Researcher: The target is a RelB/DinJ family addiction module antitoxin from Eggerthellaceae: MTAKTANISLEVDSGIKRRAMAVLEAKGMTLSGAIRRMVTLGMLEHRIPFEVTRDPVFAGTGMADCVAERYGIEKSSSPRTGVVTGIVVKMTPEFKREMRSYCKEMCITPNALVHLFLGQVAFELRVPFDD

The starting design is a 73-residue minibinder: MSEELKKVIKLAEAKVREQEPDIKDFEVIGNPNGQTFSARPKNSKSDYYAFMILQYKPKSGTFSWAEIFPDDQ

This is the structural model for those sequences.
Amino acid sequence: MTAKTANISLEVDSGIKRRAMAVLEAKGMTLSGAIRRMVTLGMLEHRIPFEVTRDPVFAGTGMADCVAERYGIEKSSSPRTGVVTGIVVKMTPEFKREMRSYCKEMCITPNALVHLFLGQVAFELRVPFDD
Amino acid sequence: MSEELKKVIKLAEAKVREQEPDIKDFEVIGNPNGQTFSARPKNSKSDYYAFMILQYKPKSGTFSWAEIFPDDQ
Repeated sequence: MTAKTANISLEVDSGIKRRAMAVLEAKGMTLSGAIRRMVTLGMLEHRIPFEVTRDPVFAGTGMADCVAERYGIEKSSSPRTGVVTGIVVKMTPEFKREMRSYCKEMCITPNALVHLFLGQVAFELRVPFDD
Repeated sequence: MSEELKKVIKLAEAKVREQEPDIKDFEVIGNPNGQTFSARPKNSKSDYYAFMILQYKPKSGTFSWAEIFPDDQ
């Protein structure tokens, strides 16, 4: 095969996406890179590498405070808008196969996994495994 | 499967019944290290689908958990 790249297309809450992207920008990370890193850690440790909850709480760390101040974010406010938006996660074809296997092991769709992860980032204003 | 894992699966099943009393026919699958658990309908053809993901906290004997809704899929 001559193709060296693949992707997955996902749908998430637009507010979660926007706020998660702000956090990632503050840490010099791309959306695709953060998601691939999360999946890599989960595959290596055979677990979901963040606290699984639909209502995460603001982390209260200095970095989270800096992000909130920089982007004018009210720390107690929900990022959710209820409006769906798309994201594209770039990866190799090999990583895509591995991610599918990992999601099968976790009994979760890629969309639900990524949405929970980005929700954690957006609510806590931090990246769980890269504080 | 280890006896410790079997014990934690039973605890996870009890948590699922508490949170989703209307779902009667489910199974809980745990990963090898006993930290992450997935509750899914029995007879599901999809290996991906779970209606609840749970993480066991051994120090407290409690779970963190999230429901997975159809629009998250």

Where do they meet?

Modeller: Mainly along two stretches of the target, E45 to R54 and the region around C107 and I108. The binder's strands and loops pack against side chains there and hydrogen-bond to exposed backbone. All the structures and outcomes here come from computation, not measurement.

Researcher: Would Q55R strengthen the binder's grip on the target?

Modeller: No, it is predicted to weaken the grip. Q55, on the binder's third strand, hydrogen-bonds to the backbone of target I48, F50 and V52. Arginine keeps only the F50 bond and brings a positive charge near target R47. Lost bonds and repulsion probably both contribute.

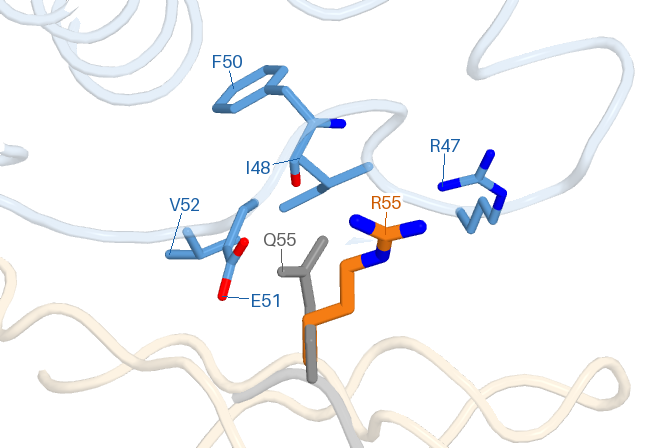
Q55R near target R47, I48, F50, E51 and V52, with the old side chain gray, the new one orange and target residues blue. Here and below, any dashes link polar atoms that lie close in one sampled model; the text goes by what most predictions agree on, which may be fewer bonds.

Researcher: If the I53V variant were made, would it lose grip?

Modeller: No, its predicted grip stays about the same. At this third-strand position, valine touches target V52 and I108 just as isoleucine does, so a slightly smaller hydrophobic group seems sufficient. The incumbent, our best design so far, keeps I53.

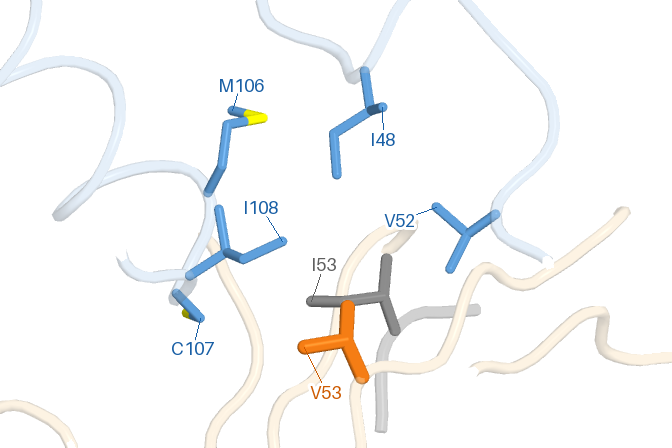
I53V beside target I48, V52 and I108.

Researcher: Does the I53R variant retain less affinity than the incumbent?

Modeller: Yes, it is predicted to retain far less. The binder cannot be placed reliably, so there are no new contacts to inspect. A long, charged side chain is probably a poor match for the hydrocarbon surfaces of target V52 and I108.

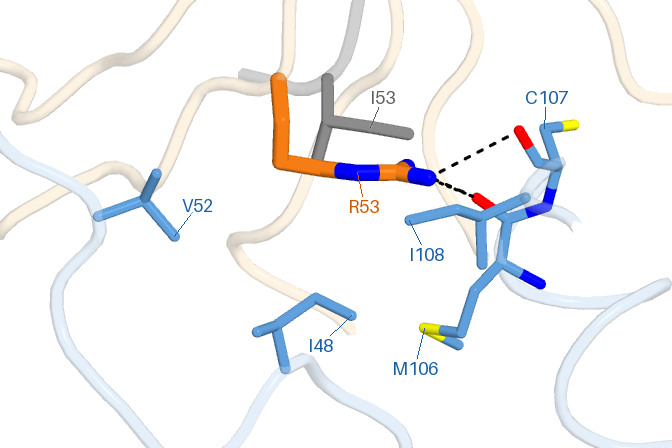
I53R beside target I48, V52 and I108.

Researcher: What does T62S do to affinity?

Modeller: It leaves computed affinity about where it was. Neither threonine nor serine makes lasting contact with the target from this spot on the binder's fourth strand.

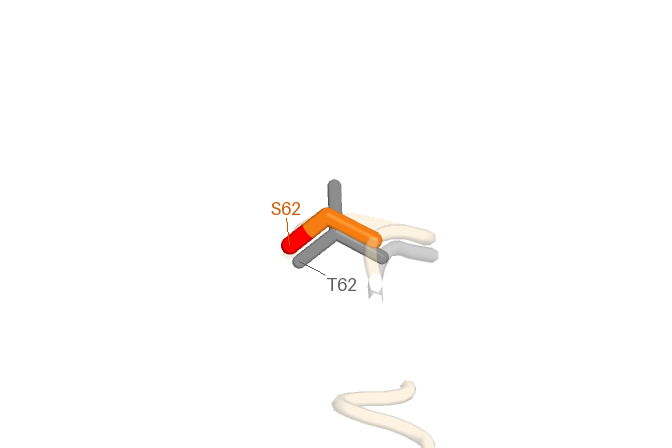
T62S, with no target residue close enough to draw.

Researcher: Does binding rise after E67Y?

Modeller: No, predicted binding stays roughly flat. E67, also on the fourth strand, only grazes target R54, and tyrosine only brushes R54 and L116. The ring apparently buries too little surface to matter.

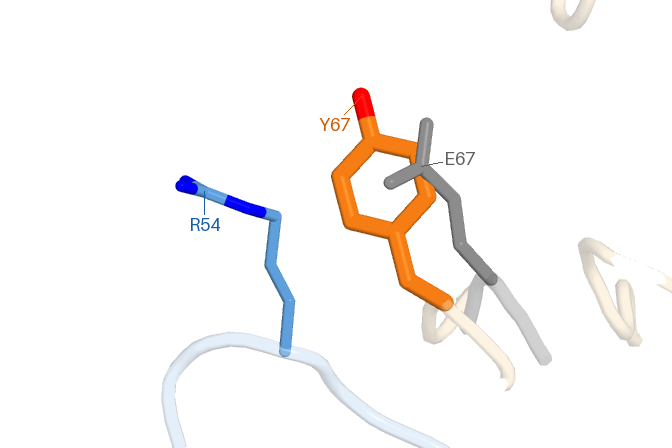
E67Y near target R54.

Researcher: Would W65V strengthen the grip?

Modeller: No, the modelled grip is much weaker. W65 pairs the backbone of the binder's fourth strand with that of target V52, whereas the valine variant has no dependable binding arrangement. Valine could make the same backbone bond, which suggests that tryptophan's large ring helps hold the strand in position.

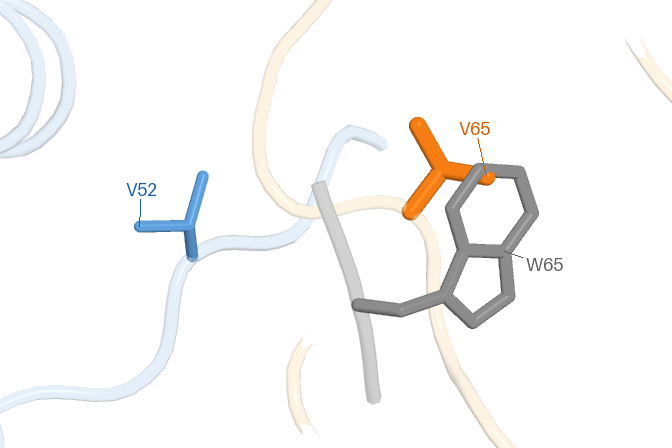
W65V near target V52.

Researcher: If the A50R variant were made, would it lose grip?

Modeller: Yes, its grip is expected to loosen. A50, in a binder loop, rests against target C107 and shares a backbone hydrogen bond with it. Arginine loses that bond and merely skims target C107 and T109, while binder Q55 loses its bond to target I48. The longer side chain may prevent a close approach.

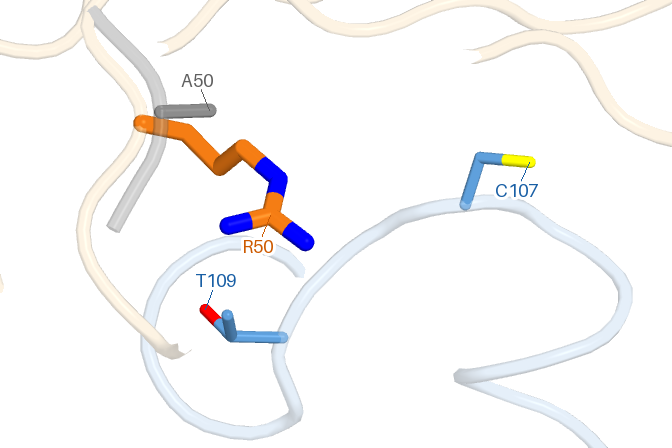
A50R near target C107 and T109, with the old binder laid onto the new pose.

Researcher: Does the I23K variant retain less affinity than the incumbent?

Modeller: No, it is predicted to hold more, and it becomes the incumbent. Neither residue at this loop position steadily touches the target. Elsewhere, binder Q73 gains hydrogen bonds to the backbone and side chain of target T109. Those may help, though the contacts don't show how lysine would bring them about.

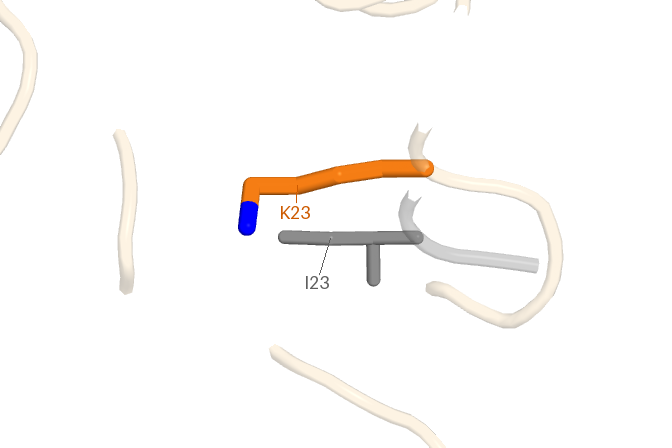
I23K, with no target residue within drawing range.

Researcher: With K23 carried forward, what does I29L do to affinity?

Modeller: It sharply reduces predicted affinity. On the binder's first strand, both residues lie against target C107. With leucine, however, binder A50 stops packing against C107, and binder T36 loses its contact with target R47 and its bond to I48. Moving the side chain's branch point seems to disturb the surrounding fit.

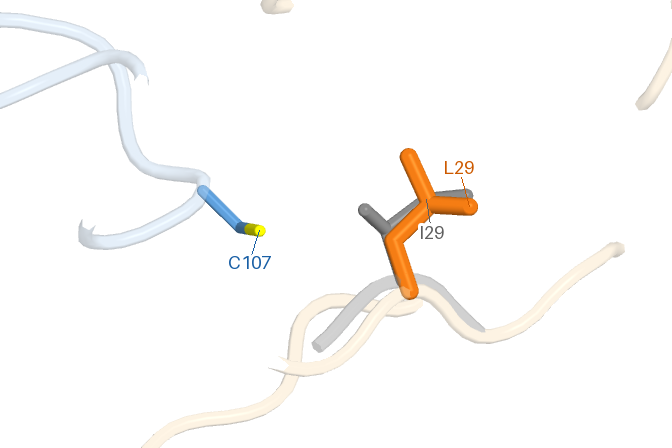
I29L near target C107, with the old binder superimposed on the new pose.

Researcher: Does binding rise after W65G?

Modeller: No, computed binding falls steeply. In this incumbent, W65 makes backbone hydrogen bonds with target V52 and R54 and also packs against R54. Glycine keeps only the V52 bond. It has no side chain to pack with, and its flexibility may loosen the strand.

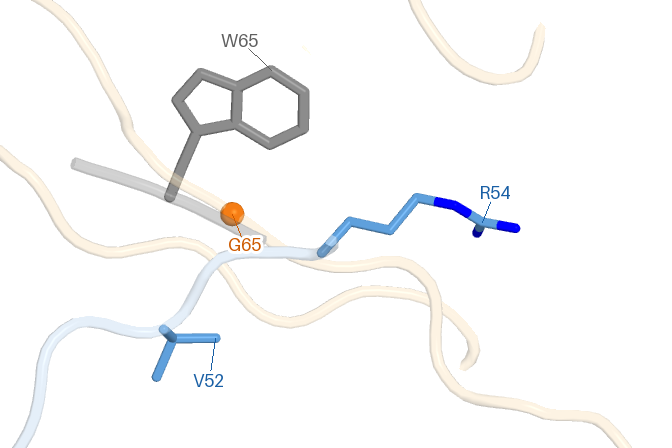
W65G beside target V52 and R54.

Researcher: Would F69N strengthen the grip?

Modeller: Yes, it is predicted to strengthen binding, so N69 joins K23 in the incumbent. Loop residue F69 touches target R54 in the starting design, but has no steady target contact by this stage, and neither does asparagine. Nearby, binder D72 gains packing against target A112 and H115. The smaller, polar residue may let the binder's tail settle against that helix.

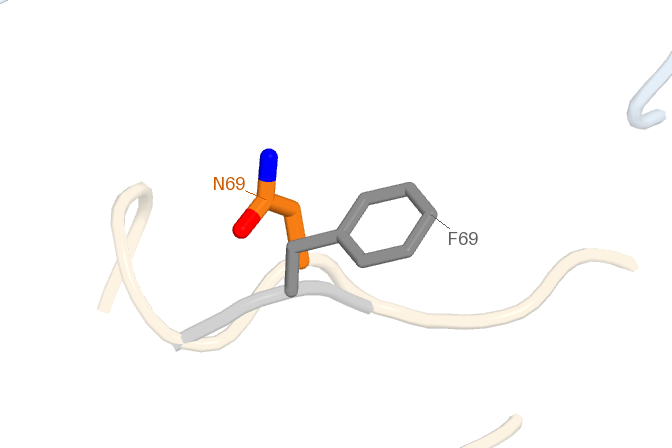
F69N, with no target residue near enough to show.

Researcher: If the T36I variant were made, would it lose grip?

Modeller: Yes, its predicted grip loosens greatly. T36, on the second strand, nestles against target R47, I48 and M106 and hydrogen-bonds to the I48 backbone. Isoleucine touches target I48 and I108 but has no hydroxyl for that bond. The binder shifts, trading several neighbouring hydrogen bonds for others. Extra hydrophobic bulk apparently cannot replace threonine's compact, polar fit.

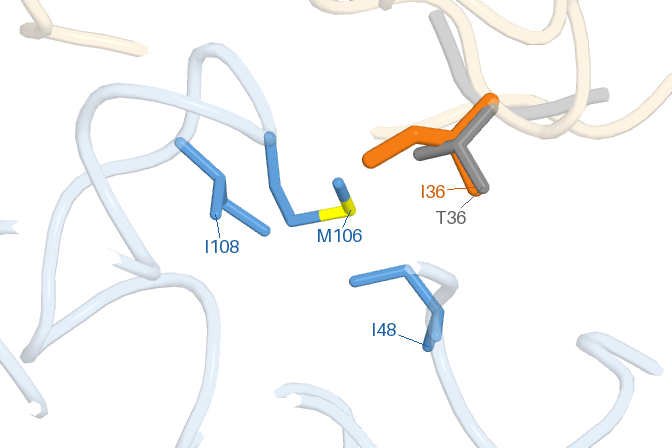
T36I near target I48, M106 and I108, with the old binder laid onto the new pose.

Researcher: Does the N33T variant retain less affinity than the incumbent?

Modeller: No, it is expected to retain about the same. Loop residue N33 hydrogen-bonds to the backbone of target E45, while threonine makes no persistent contact. Either that bond matters little, or gains elsewhere, such as binder I68 meeting target I108, offset it. N33 stays.

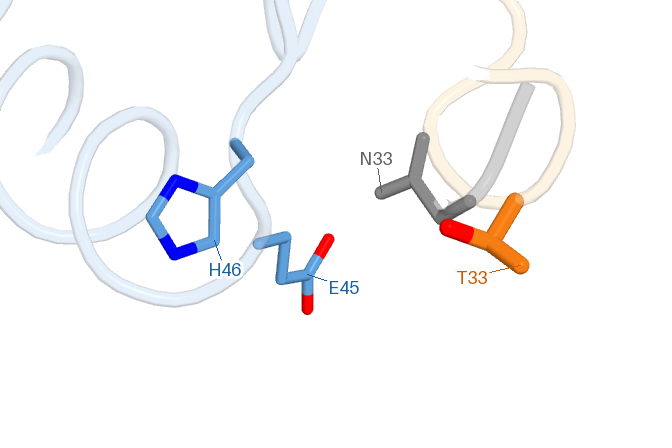
N33T near target E45 and H46.

Researcher: What does W65S do to affinity?

Modeller: It greatly reduces modelled affinity. Like glycine, serine keeps the backbone bond to target V52 but loses both the bond and the packing with R54. Since valine also fares badly, the likeliest common cause is loss of the broad aromatic ring.

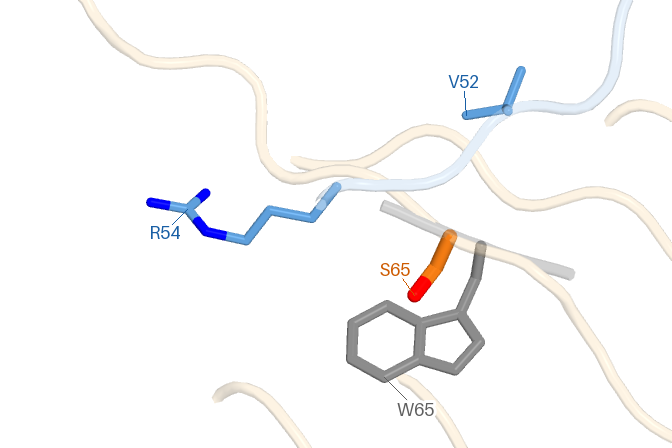
W65S beside target V52 and R54.

Researcher: Does binding rise after A50I?

Modeller: No, predicted binding falls a long way. Isoleucine reaches target I108 but gives up alanine's packing and backbone bond with C107, and binder T36 loses its bond to target I48. Together with A50R, this suggests there is little room here for a large side chain, charged or hydrophobic.

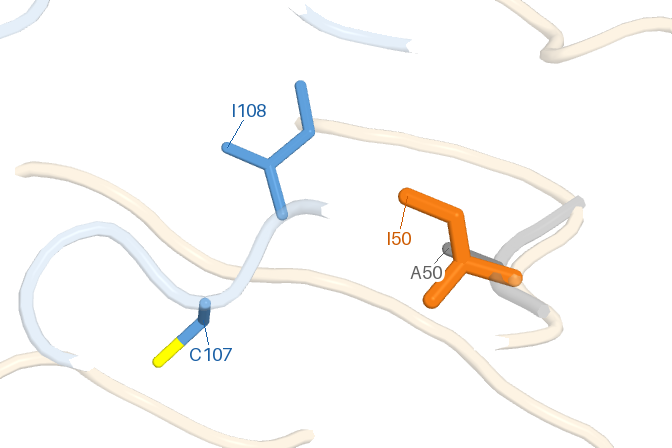
A50I near target C107 and I108, with the old binder superimposed on the new pose.

Researcher: Would D71E strengthen the grip?

Modeller: No, computed binding stays roughly where it was. The mutation lengthens an acidic side chain in the binder's tail, and neither version steadily engages the target. Binder N33 loses its bond to target E45, again at little apparent cost.

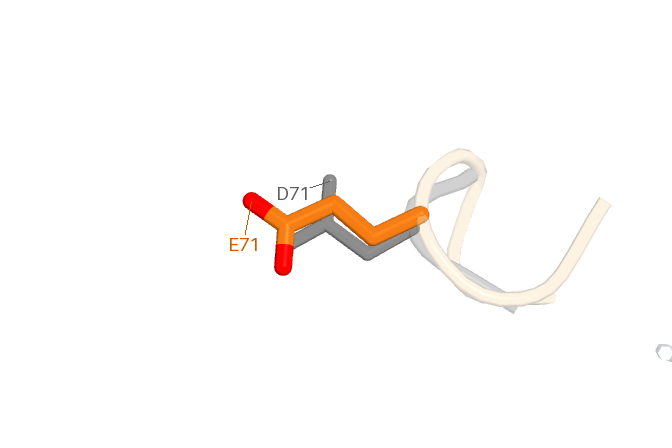
D71E, with no target residue close enough to draw.

Researcher: If the D72N variant were made, would it lose grip?

Modeller: No, its predicted grip is about the same. This tail residue keeps its hydrogen bonds to target N111, A112 and H115, losing only the packing against A112. The negative charge therefore seems dispensable, though with no gain the incumbent keeps D72.

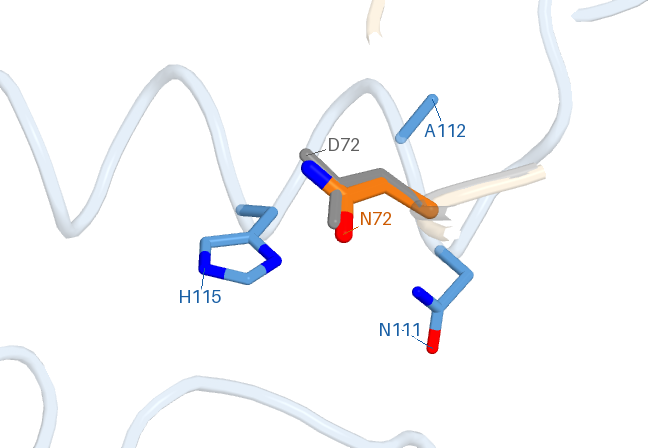
D72N beside target N111, A112 and H115.

Researcher: Does the G30A variant retain less affinity than the incumbent?

Modeller: Yes, far less in the prediction. Neither residue has a steady target contact from this loop, yet binder T36, Y49 and A66 lose their packing with target R47, I108 and T53, respectively. Glycine may permit a backbone turn that alanine resists, but the contacts alone don't establish that.

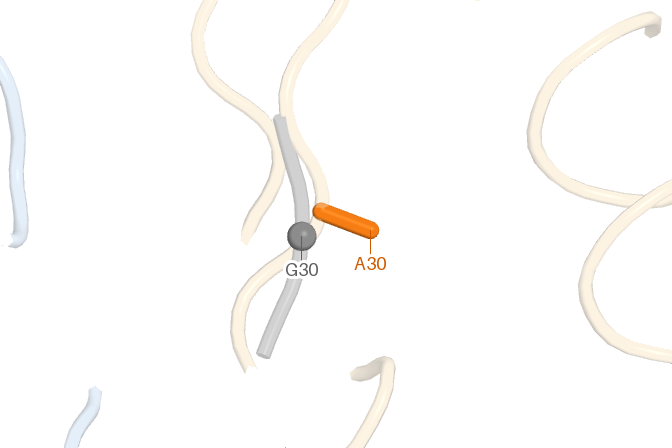
G30A, with no target residue within drawing range.

Researcher: Which design comes out best overall?

Modeller: The one carrying I23K and F69N, which is predicted to bind far better than the start and has a confidently modelled interface: MSEELKKVIKLAEAKVREQEPDKKDFEVIGNPNGQTFSARPKNSKSDYYAFMILQYKPKSGTFSWAEINPDDQ

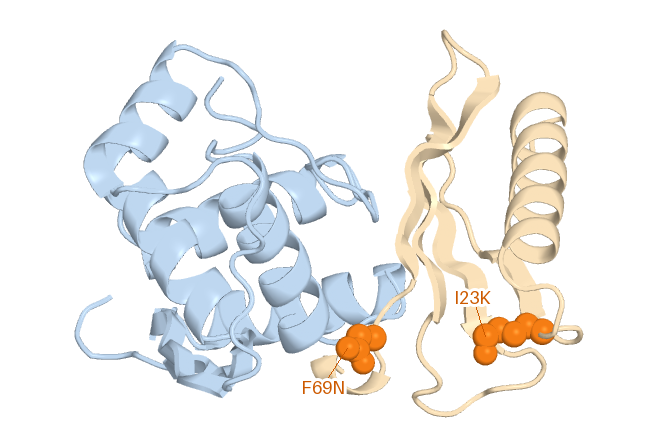
The whole final complex, with the target pale blue, the binder pale orange and the side chains changed by I23K and F69N as orange spheres.

Researcher: What does this target want from a binder?

Modeller: The predictions favor hydrogen bonds to its exposed backbone, supported by closely fitted packing. On the binder, that means glutamine at 55 to reach the backbone of target I48, F50 and V52, and threonine at 36 to bond with I48. It also means tryptophan at 65, where the binder's strand pairs with target V52 and R54, and a hydrophobic isoleucine or valine at 53 against V52 and I108.

Next to target C107, they favor a small alanine at binder position 50 and isoleucine over leucine at 29, followed by glycine at 30. In the tail, either aspartate or asparagine at 72 suits target N111, A112 and H115, while binder Q73 bonds to target T109. Lysine at 23 and asparagine at 69 are preferred to the original hydrophobic residues, apparently for indirect reasons.

The predictions argue against arginine at 53 or 55, bulk at 50, a smaller residue at 65, and swapping the hydroxyl at 36 for hydrocarbon. They also caution against assuming that a residue is free to change just because it doesn't touch the target.